Biochemist: How does a binder cover a long, greasy stretch of helices while also accommodating the charged side chains scattered along it? That is the problem posed by this site on a bacterial homolog of the transcriptional repressor SmtB.

The target sequence is: MLVALADPTRRTIFEALPQGPRSVGELSAISGVSSSAVSQHLKVLREARLVMMRAAGNRRLYSLDPRGLADARDYLEQFWPSAIAAYSAALSTASADMADGES

The starting design, an 86-residue minibinder, is: SERERNRKEAARLLAKAKDLEERLKKALERFKGYKELAKQIERLIEFLQVAQSFIRVIGEKDGRFLKKMAGILDVIADLVEELEAQ

Structural biologist: Each trial mutates the baseline, meaning the best binder so far. Every structure, and every gain, loss or lack of change in binding, is computed rather than measured.

Biochemist: Does p.Tyr34Trp with p.Lys68His reduce binding to the target?

Structural biologist: No, predicted binding holds. Either ring at binder loop position 34 lies against target Ala94 and Met98. In helix 3, histidine keeps lysine's contact with target Glu77 and adds a hydrogen bond, without evident benefit. Only improvements are carried forward, so the baseline stays.

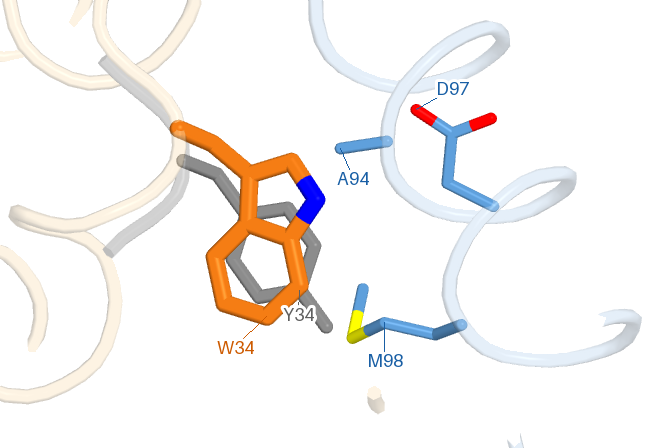
Binder mutation p.Tyr34Trp, with the old side chain gray, the new one orange, and target Ala94, Asp97 and Met98 blue. Only one of the repeated predictions is pictured each time, with dashes for its possible hydrogen bonds; a bond that most other predictions lack is treated as absent in the text.

Biochemist: Can you tell me whether p.Gln40Arg with p.Gln49Val improves or worsens binding?

Structural biologist: Neither; the prediction looks neutral. These helix 2 positions keep their partners, target Ala86 and Tyr87 for position 40 and target Arg11 for 49, so neither seems to need glutamine's amide.

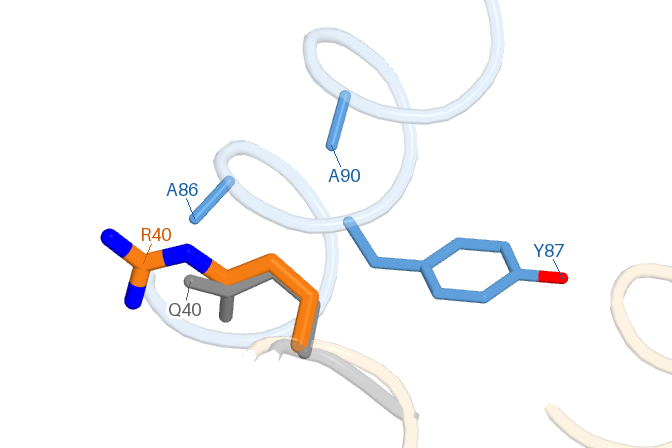
Mutation p.Gln40Arg beside target Ala86, Tyr87 and Ala90.

Biochemist: Does p.Gln40Phe with p.Leu79Phe strengthen the binder's hold?

Structural biologist: No, modelled binding stays roughly where it was. Both new rings meet target Tyr87, and binder Phe79 trades target Ile84 for Leu91. However, a backbone hydrogen bond to Tyr87 goes, as do some nearby contacts, perhaps offsetting the added hydrophobic surface.

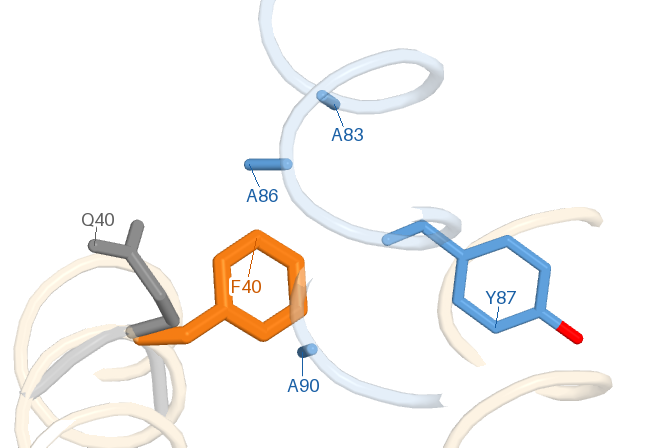
Mutation p.Gln40Phe with target Ala83, Ala86, Tyr87 and Ala90.

Biochemist: Does p.Val75Phe reduce binding?

Structural biologist: No, binding is expected to hold. The helix 3 ring touches target Trp80 and Ile84, as valine did, while binder Phe47 loses Trp80. The extra bulk may simply redistribute packing.

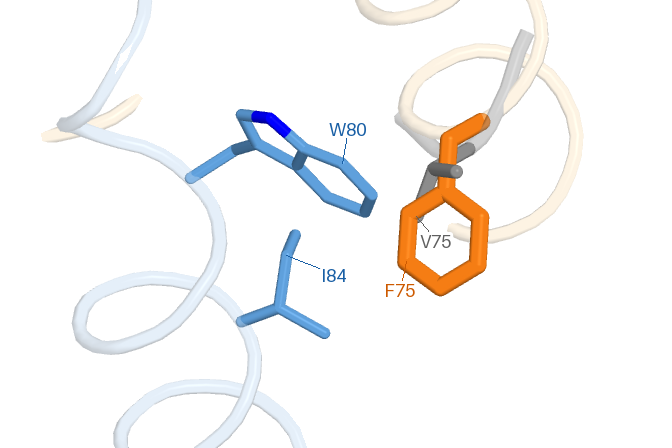
Mutation p.Val75Phe beside target Trp80 and Ile84.

Biochemist: Does p.Ser53Phe with p.Arg56Ala improve or worsen binding?

Structural biologist: It worsens predicted binding greatly. From helix 2, Ser53 made a hydrogen bond and Arg56 a salt bridge to target Glu15, and both disappear. Phenylalanine reaches target Pro18 and Leu64, but alanine makes no lasting contact. Covering a carboxylate while removing its polar partners is probably costly, though the trial can't divide the blame.

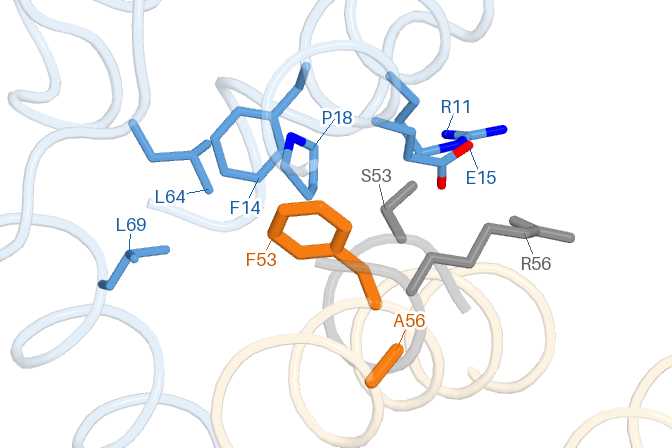
Mutations p.Ser53Phe and p.Arg56Ala with target Phe14, Glu15, Pro18 and Leu64.

Biochemist: Does p.Arg43Leu with p.Leu83Tyr strengthen binding?

Structural biologist: No, computed binding is about the same. Binder position 43 goes from grazing target Phe79 and Ala86 to grazing Tyr87. Tyrosine at 83 settles against target Leu91, which leucine only brushed, but that brings no clear gain.

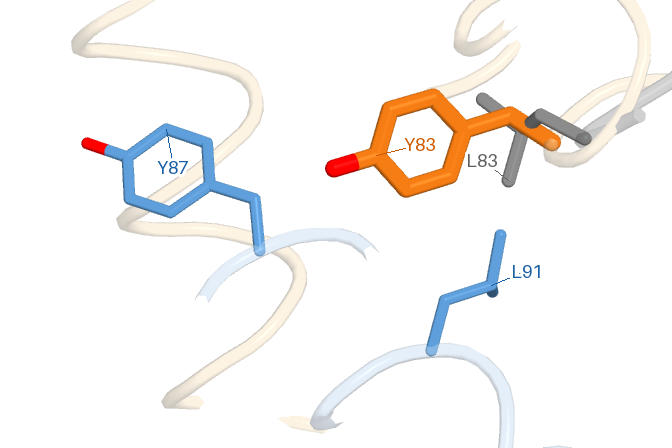
Mutation p.Leu83Tyr near target Tyr87 and Leu91.

Biochemist: Does p.Asp62Lys with p.Glu82Gln reduce binding?

Structural biologist: No, it holds in the prediction. The binder loop's salt bridge from Asp62 to target Arg73 gives way to neighboring positive charges, and position 82 nearly loses target Leu91. The contacts don't explain why this is tolerated.

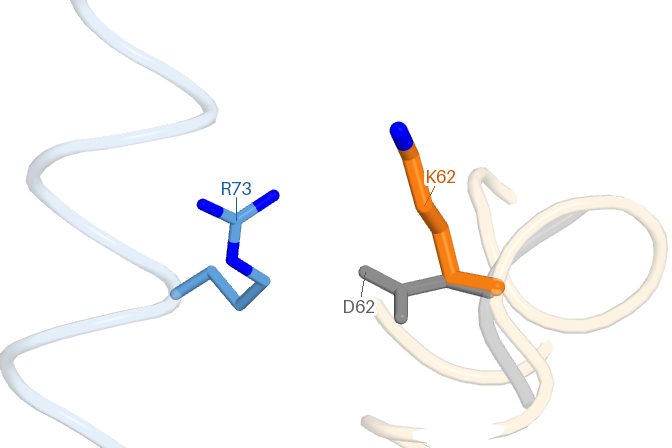
Mutation p.Asp62Lys beside target Arg73.

Biochemist: Can you tell me whether p.Phe47Ile improves or worsens binding?

Structural biologist: It improves predicted binding and joins the baseline. This helix 2 residue gives up target Leu76 but keeps Phe79 and Trp80, and binder Met69 now reaches Trp80 too. A smaller side chain may let the binder fit better around those target rings.

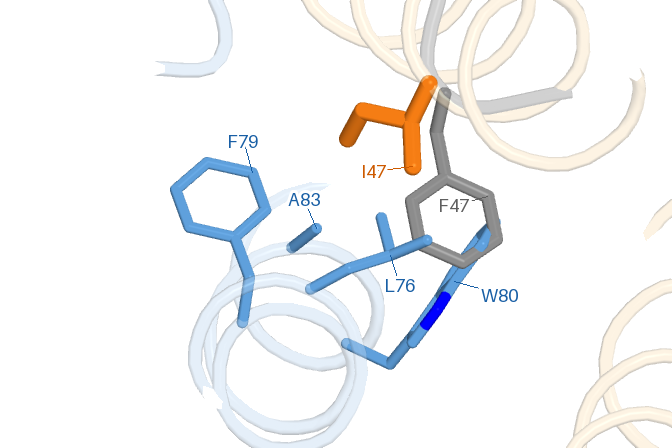
Mutation p.Phe47Ile among target Leu76, Phe79, Trp80 and Ala83.

Biochemist: Does p.Val50Ala with p.Asp62Glu strengthen the hold on the target?

Structural biologist: No, the modelled hold is much the same. Alanine in helix 2 keeps target Leu5 but loses Leu2, while glutamate preserves the salt bridge to target Arg73. Binder Leu37 gains target Tyr87, possibly compensating.

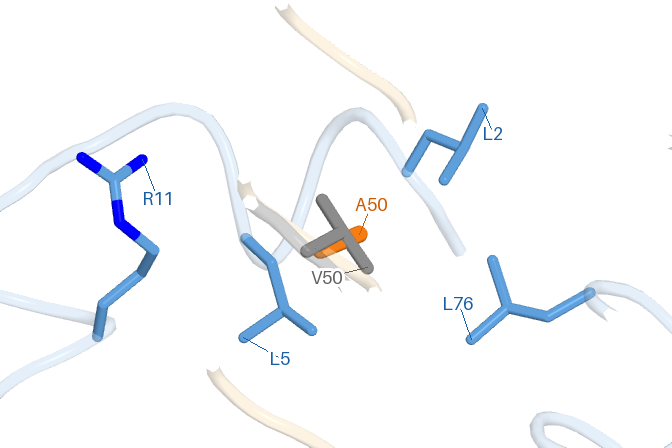
Mutation p.Val50Ala with target Leu2, Leu5, Arg11 and Leu76.

Biochemist: Does p.Ile41Leu with p.Leu83Tyr reduce binding?

Structural biologist: No, computed binding holds. Glancing contacts become fuller, binder Leu41 with target Tyr87 and binder Tyr83 with target Leu91. But binder Glu82 and Gln86 lose Leu91, and Leu79 loses its backbone hydrogen bond, suggesting an even trade.

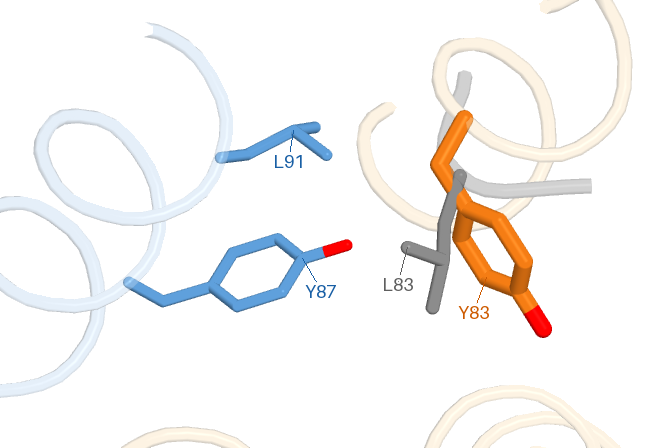
Mutation p.Leu83Tyr alongside target Tyr87 and Leu91.

Biochemist: Is binding better or worse with p.Val50Ile and p.Gly71Pro?

Structural biologist: Better, by prediction, and both enter the baseline. Isoleucine offers a little more hydrocarbon to valine's partners, target Leu2 and Leu5. Position 71 has no stable target contact before or after, although proline could alter the shape of helix 3. Either mutation could be responsible.

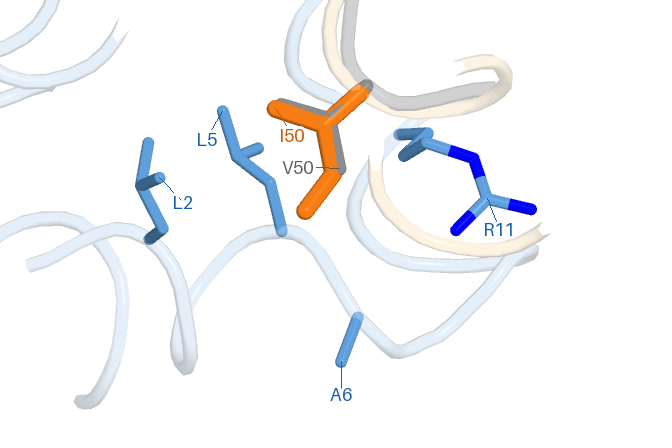
Mutation p.Val50Ile with target Leu2, Leu5, Ala6 and Arg11.

Biochemist: Does p.Ile47Gly with p.Ile76Leu strengthen binding?

Structural biologist: Yes, modelled binding strengthens, and this becomes the baseline. Glycine only skims target Phe79 and Trp80, where isoleucine rested, while the new helix 3 leucine keeps target Trp80 and adds Ile84. Binder Ala51 loses Trp80, but binder Leu37 and Ile41 gain target Tyr87, and binder Leu44 gains target Ala83. Less bulk at 47 may let helix 2 settle closer, consistent with p.Phe47Ile, though the mutations aren't separated here.

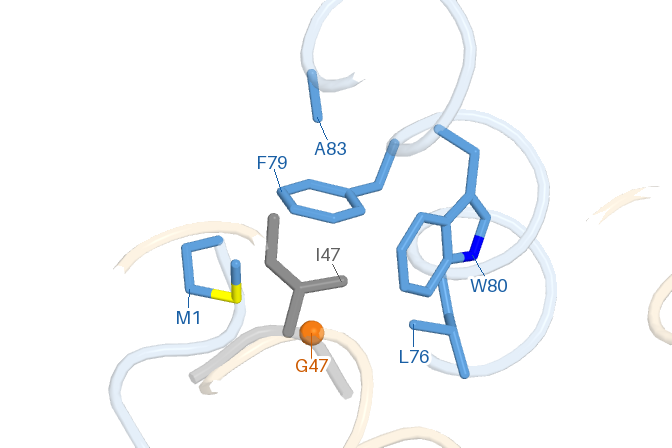
Mutation p.Ile47Gly among target Leu76, Phe79, Trp80 and Ala83.

Biochemist: Does p.Phe54Ile with p.Asp62Glu reduce binding?

Structural biologist: Yes, predicted binding falls. Binder Phe54 spanned target Leu2, Leu5, Phe14, Leu69, Ala72, Arg73 and Leu76, whereas isoleucine reaches only Ala72 and Leu76. Glutamate keeps the Arg73 salt bridge and appeared earlier in a neutral trial, so an underfilled hydrophobic pocket is the likelier cause.

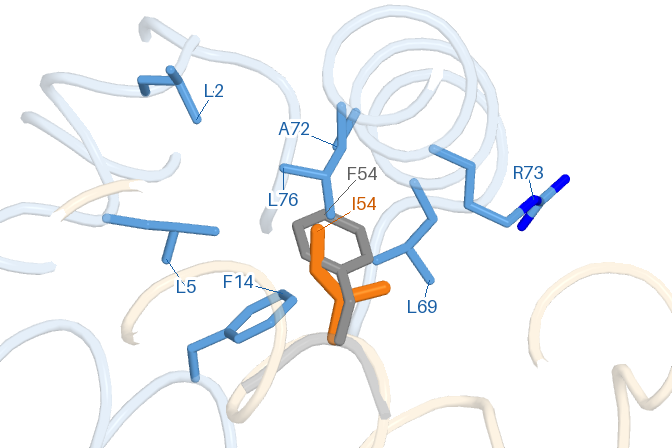
Mutation p.Phe54Ile among target Leu2, Leu5, Phe14, Leu69, Ala72 and Leu76.

Biochemist: Can you tell me whether p.Ile41Met helps or hurts?

Structural biologist: Neither; it looks neutral in the model. Methionine lies against target Tyr87 as isoleucine did, so either nonpolar chain seems to suit that ring.

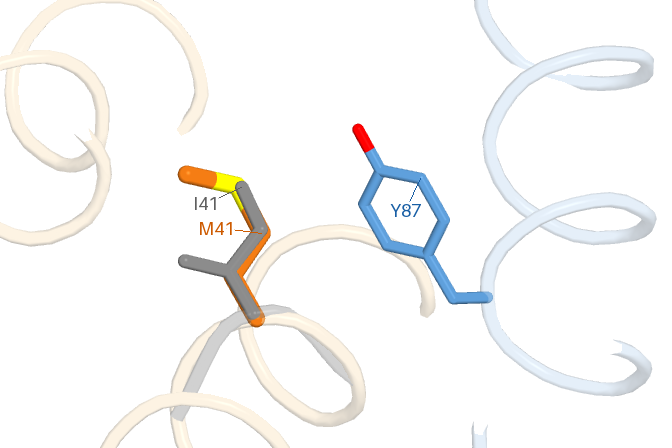
Mutation p.Ile41Met beside target Tyr87.

Biochemist: Does p.Ser53Ile with p.Gln86Met strengthen the binder's grip?

Structural biologist: No, binding is predicted to weaken. Isoleucine adds contact with target Arg11 but can't hydrogen-bond to Glu15. At the binder's end, methionine gains target Ala94 and Met98 but forfeits the hydrogen bond to Ser95. Extra packing apparently fails to repay the lost polar bonds, though either mutation could be responsible.

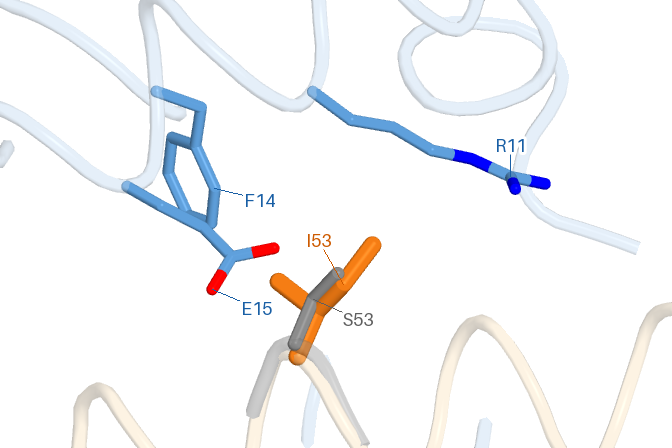
Mutation p.Ser53Ile with target Arg11, Phe14 and Glu15.

Biochemist: Does p.Phe65Arg reduce binding?

Structural biologist: Yes, it reduces computed binding. The helix 3 ring lay across target Arg73, Leu76 and Glu77. Arginine forms salt bridges with target Asp74 and Glu77, but loses Leu76 and brings positive charge near Arg73. The bridges seem a poor substitute for the ring's fit.

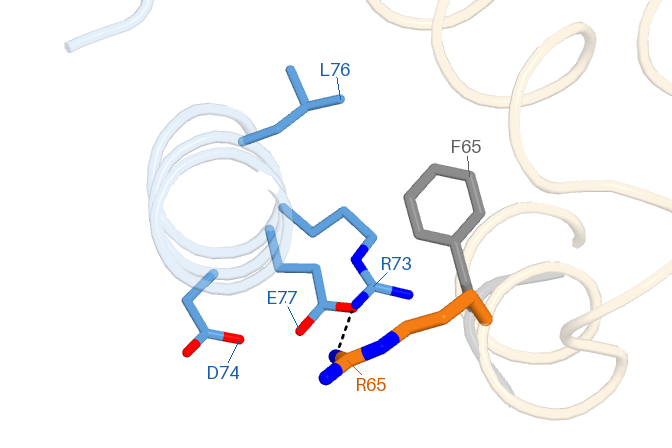
Mutation p.Phe65Arg with target Arg73, Asp74, Leu76 and Glu77.

Biochemist: Does p.Ile50Trp with p.Val57Met improve or worsen binding?

Structural biologist: It worsens modelled binding sharply. Tryptophan extends beyond target Leu2 and Leu5 to Met1, Leu50, Ala72 and Leu76, and hydrogen-bonds to the Leu2 backbone. Methionine keeps valine's partners, target Phe14, Glu15, Pro18 and Leu64. Meanwhile, binder Arg43 loses target Phe79 and Ala83, and binder Ser53 loses target Phe14. One or both larger residues may wedge the surfaces apart.

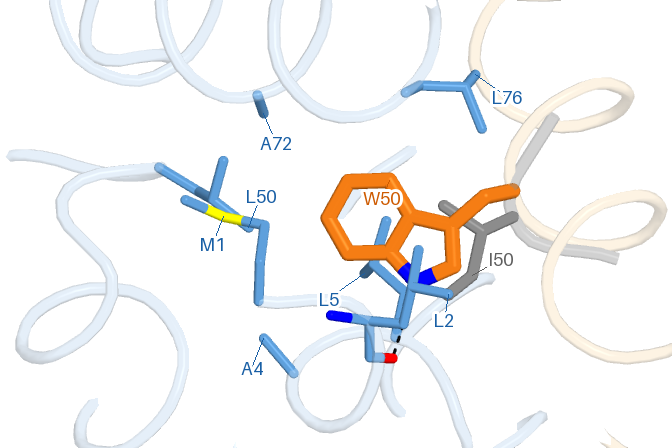
Mutation p.Ile50Trp among target Met1, Leu2, Leu5, Leu50, Ala72 and Leu76.

Biochemist: Does p.Leu37Phe with p.Leu48Ile strengthen binding?

Structural biologist: No, expected binding hardly moves. In helix 2, position 37 still meets target Tyr87, Ala90, Leu91 and Ala94, and 48 still meets target Trp80. The replacements appear to do the same hydrophobic job.

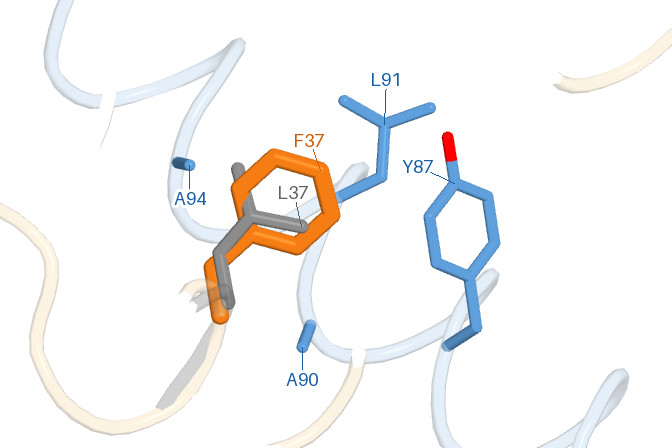
Mutation p.Leu37Phe with target Tyr87, Ala90, Leu91 and Ala94.

Biochemist: Does p.Phe65Trp with p.Met69Tyr reduce binding?

Structural biologist: Yes, predicted binding drops. Tryptophan gains target Leu69 and Ala72 but leaves Glu77, while tyrosine swaps methionine's contact with target Trp80 for Leu76. Binder Phe54 and Ile58 lose target Arg73, which now has binder Arg64's positive charge nearby. The larger rings may disturb their neighbors, but their separate effects are unknown.

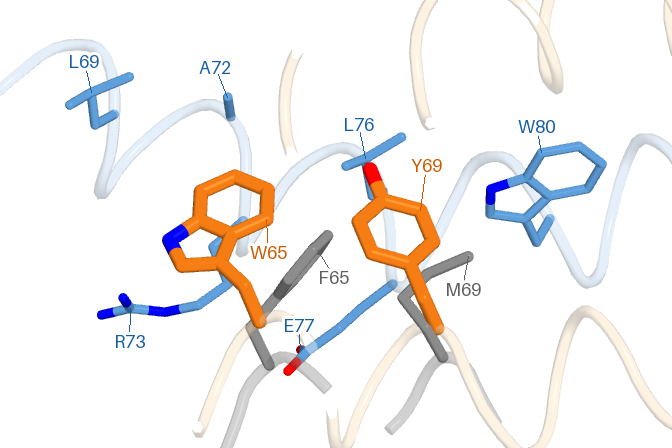
Mutations p.Phe65Trp and p.Met69Tyr with target Leu69, Ala72, Arg73, Leu76, Glu77 and Trp80.

Biochemist: Which design comes out best overall?

Structural biologist: The baseline carrying p.Phe47Gly, p.Val50Ile, p.Gly71Pro and p.Ile76Leu relative to the start. Its predicted binding is far better than the starting design's, and its interface is modelled with confidence.

Its sequence is: SERERNRKEAARLLAKAKDLEERLKKALERFKGYKELAKQIERLIEGLQIAQSFIRVIGEKDGRFLKKMAPILDVLADLVEELEAQ

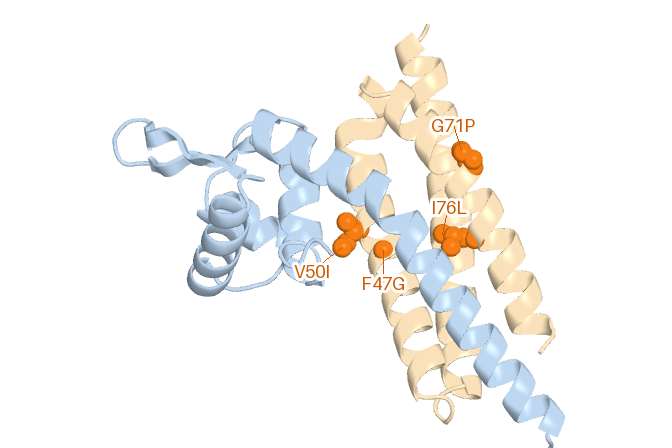
The final complex, with the target pale blue, the binder pale orange and side chains that differ from the start as orange spheres.

Biochemist: So what does this target want from a binder?

Structural biologist: The predictions favor a closely fitted hydrophobic face on helices 2 and 3. That means phenylalanine at binder positions 54 and 65 around target Leu76, and moderate aliphatic residues at 50, against target Leu2 and Leu5, and at 57, against target Phe14. Nonpolar chains at binder positions 37, 41, 44, 48, 69, 72, 76 and 79 cover target Trp80, Ile84 and Tyr87. Less bulk is favored at binder position 47, although glycine there shares its credit with Leu76, as Ile50 does with Pro71.

They also favor keeping binder Ser53 and Arg56 as polar partners for target Glu15, and possibly binder Gln86 for target Ser95, whereas the salt bridge from binder position 62 looks dispensable. They argue against arginine at 65 and, on the evidence of paired mutations, against shrinking 54, making 53 hydrophobic, or crowding 50 and 57 or 65 and 69, even when the larger side chains touch more of the target.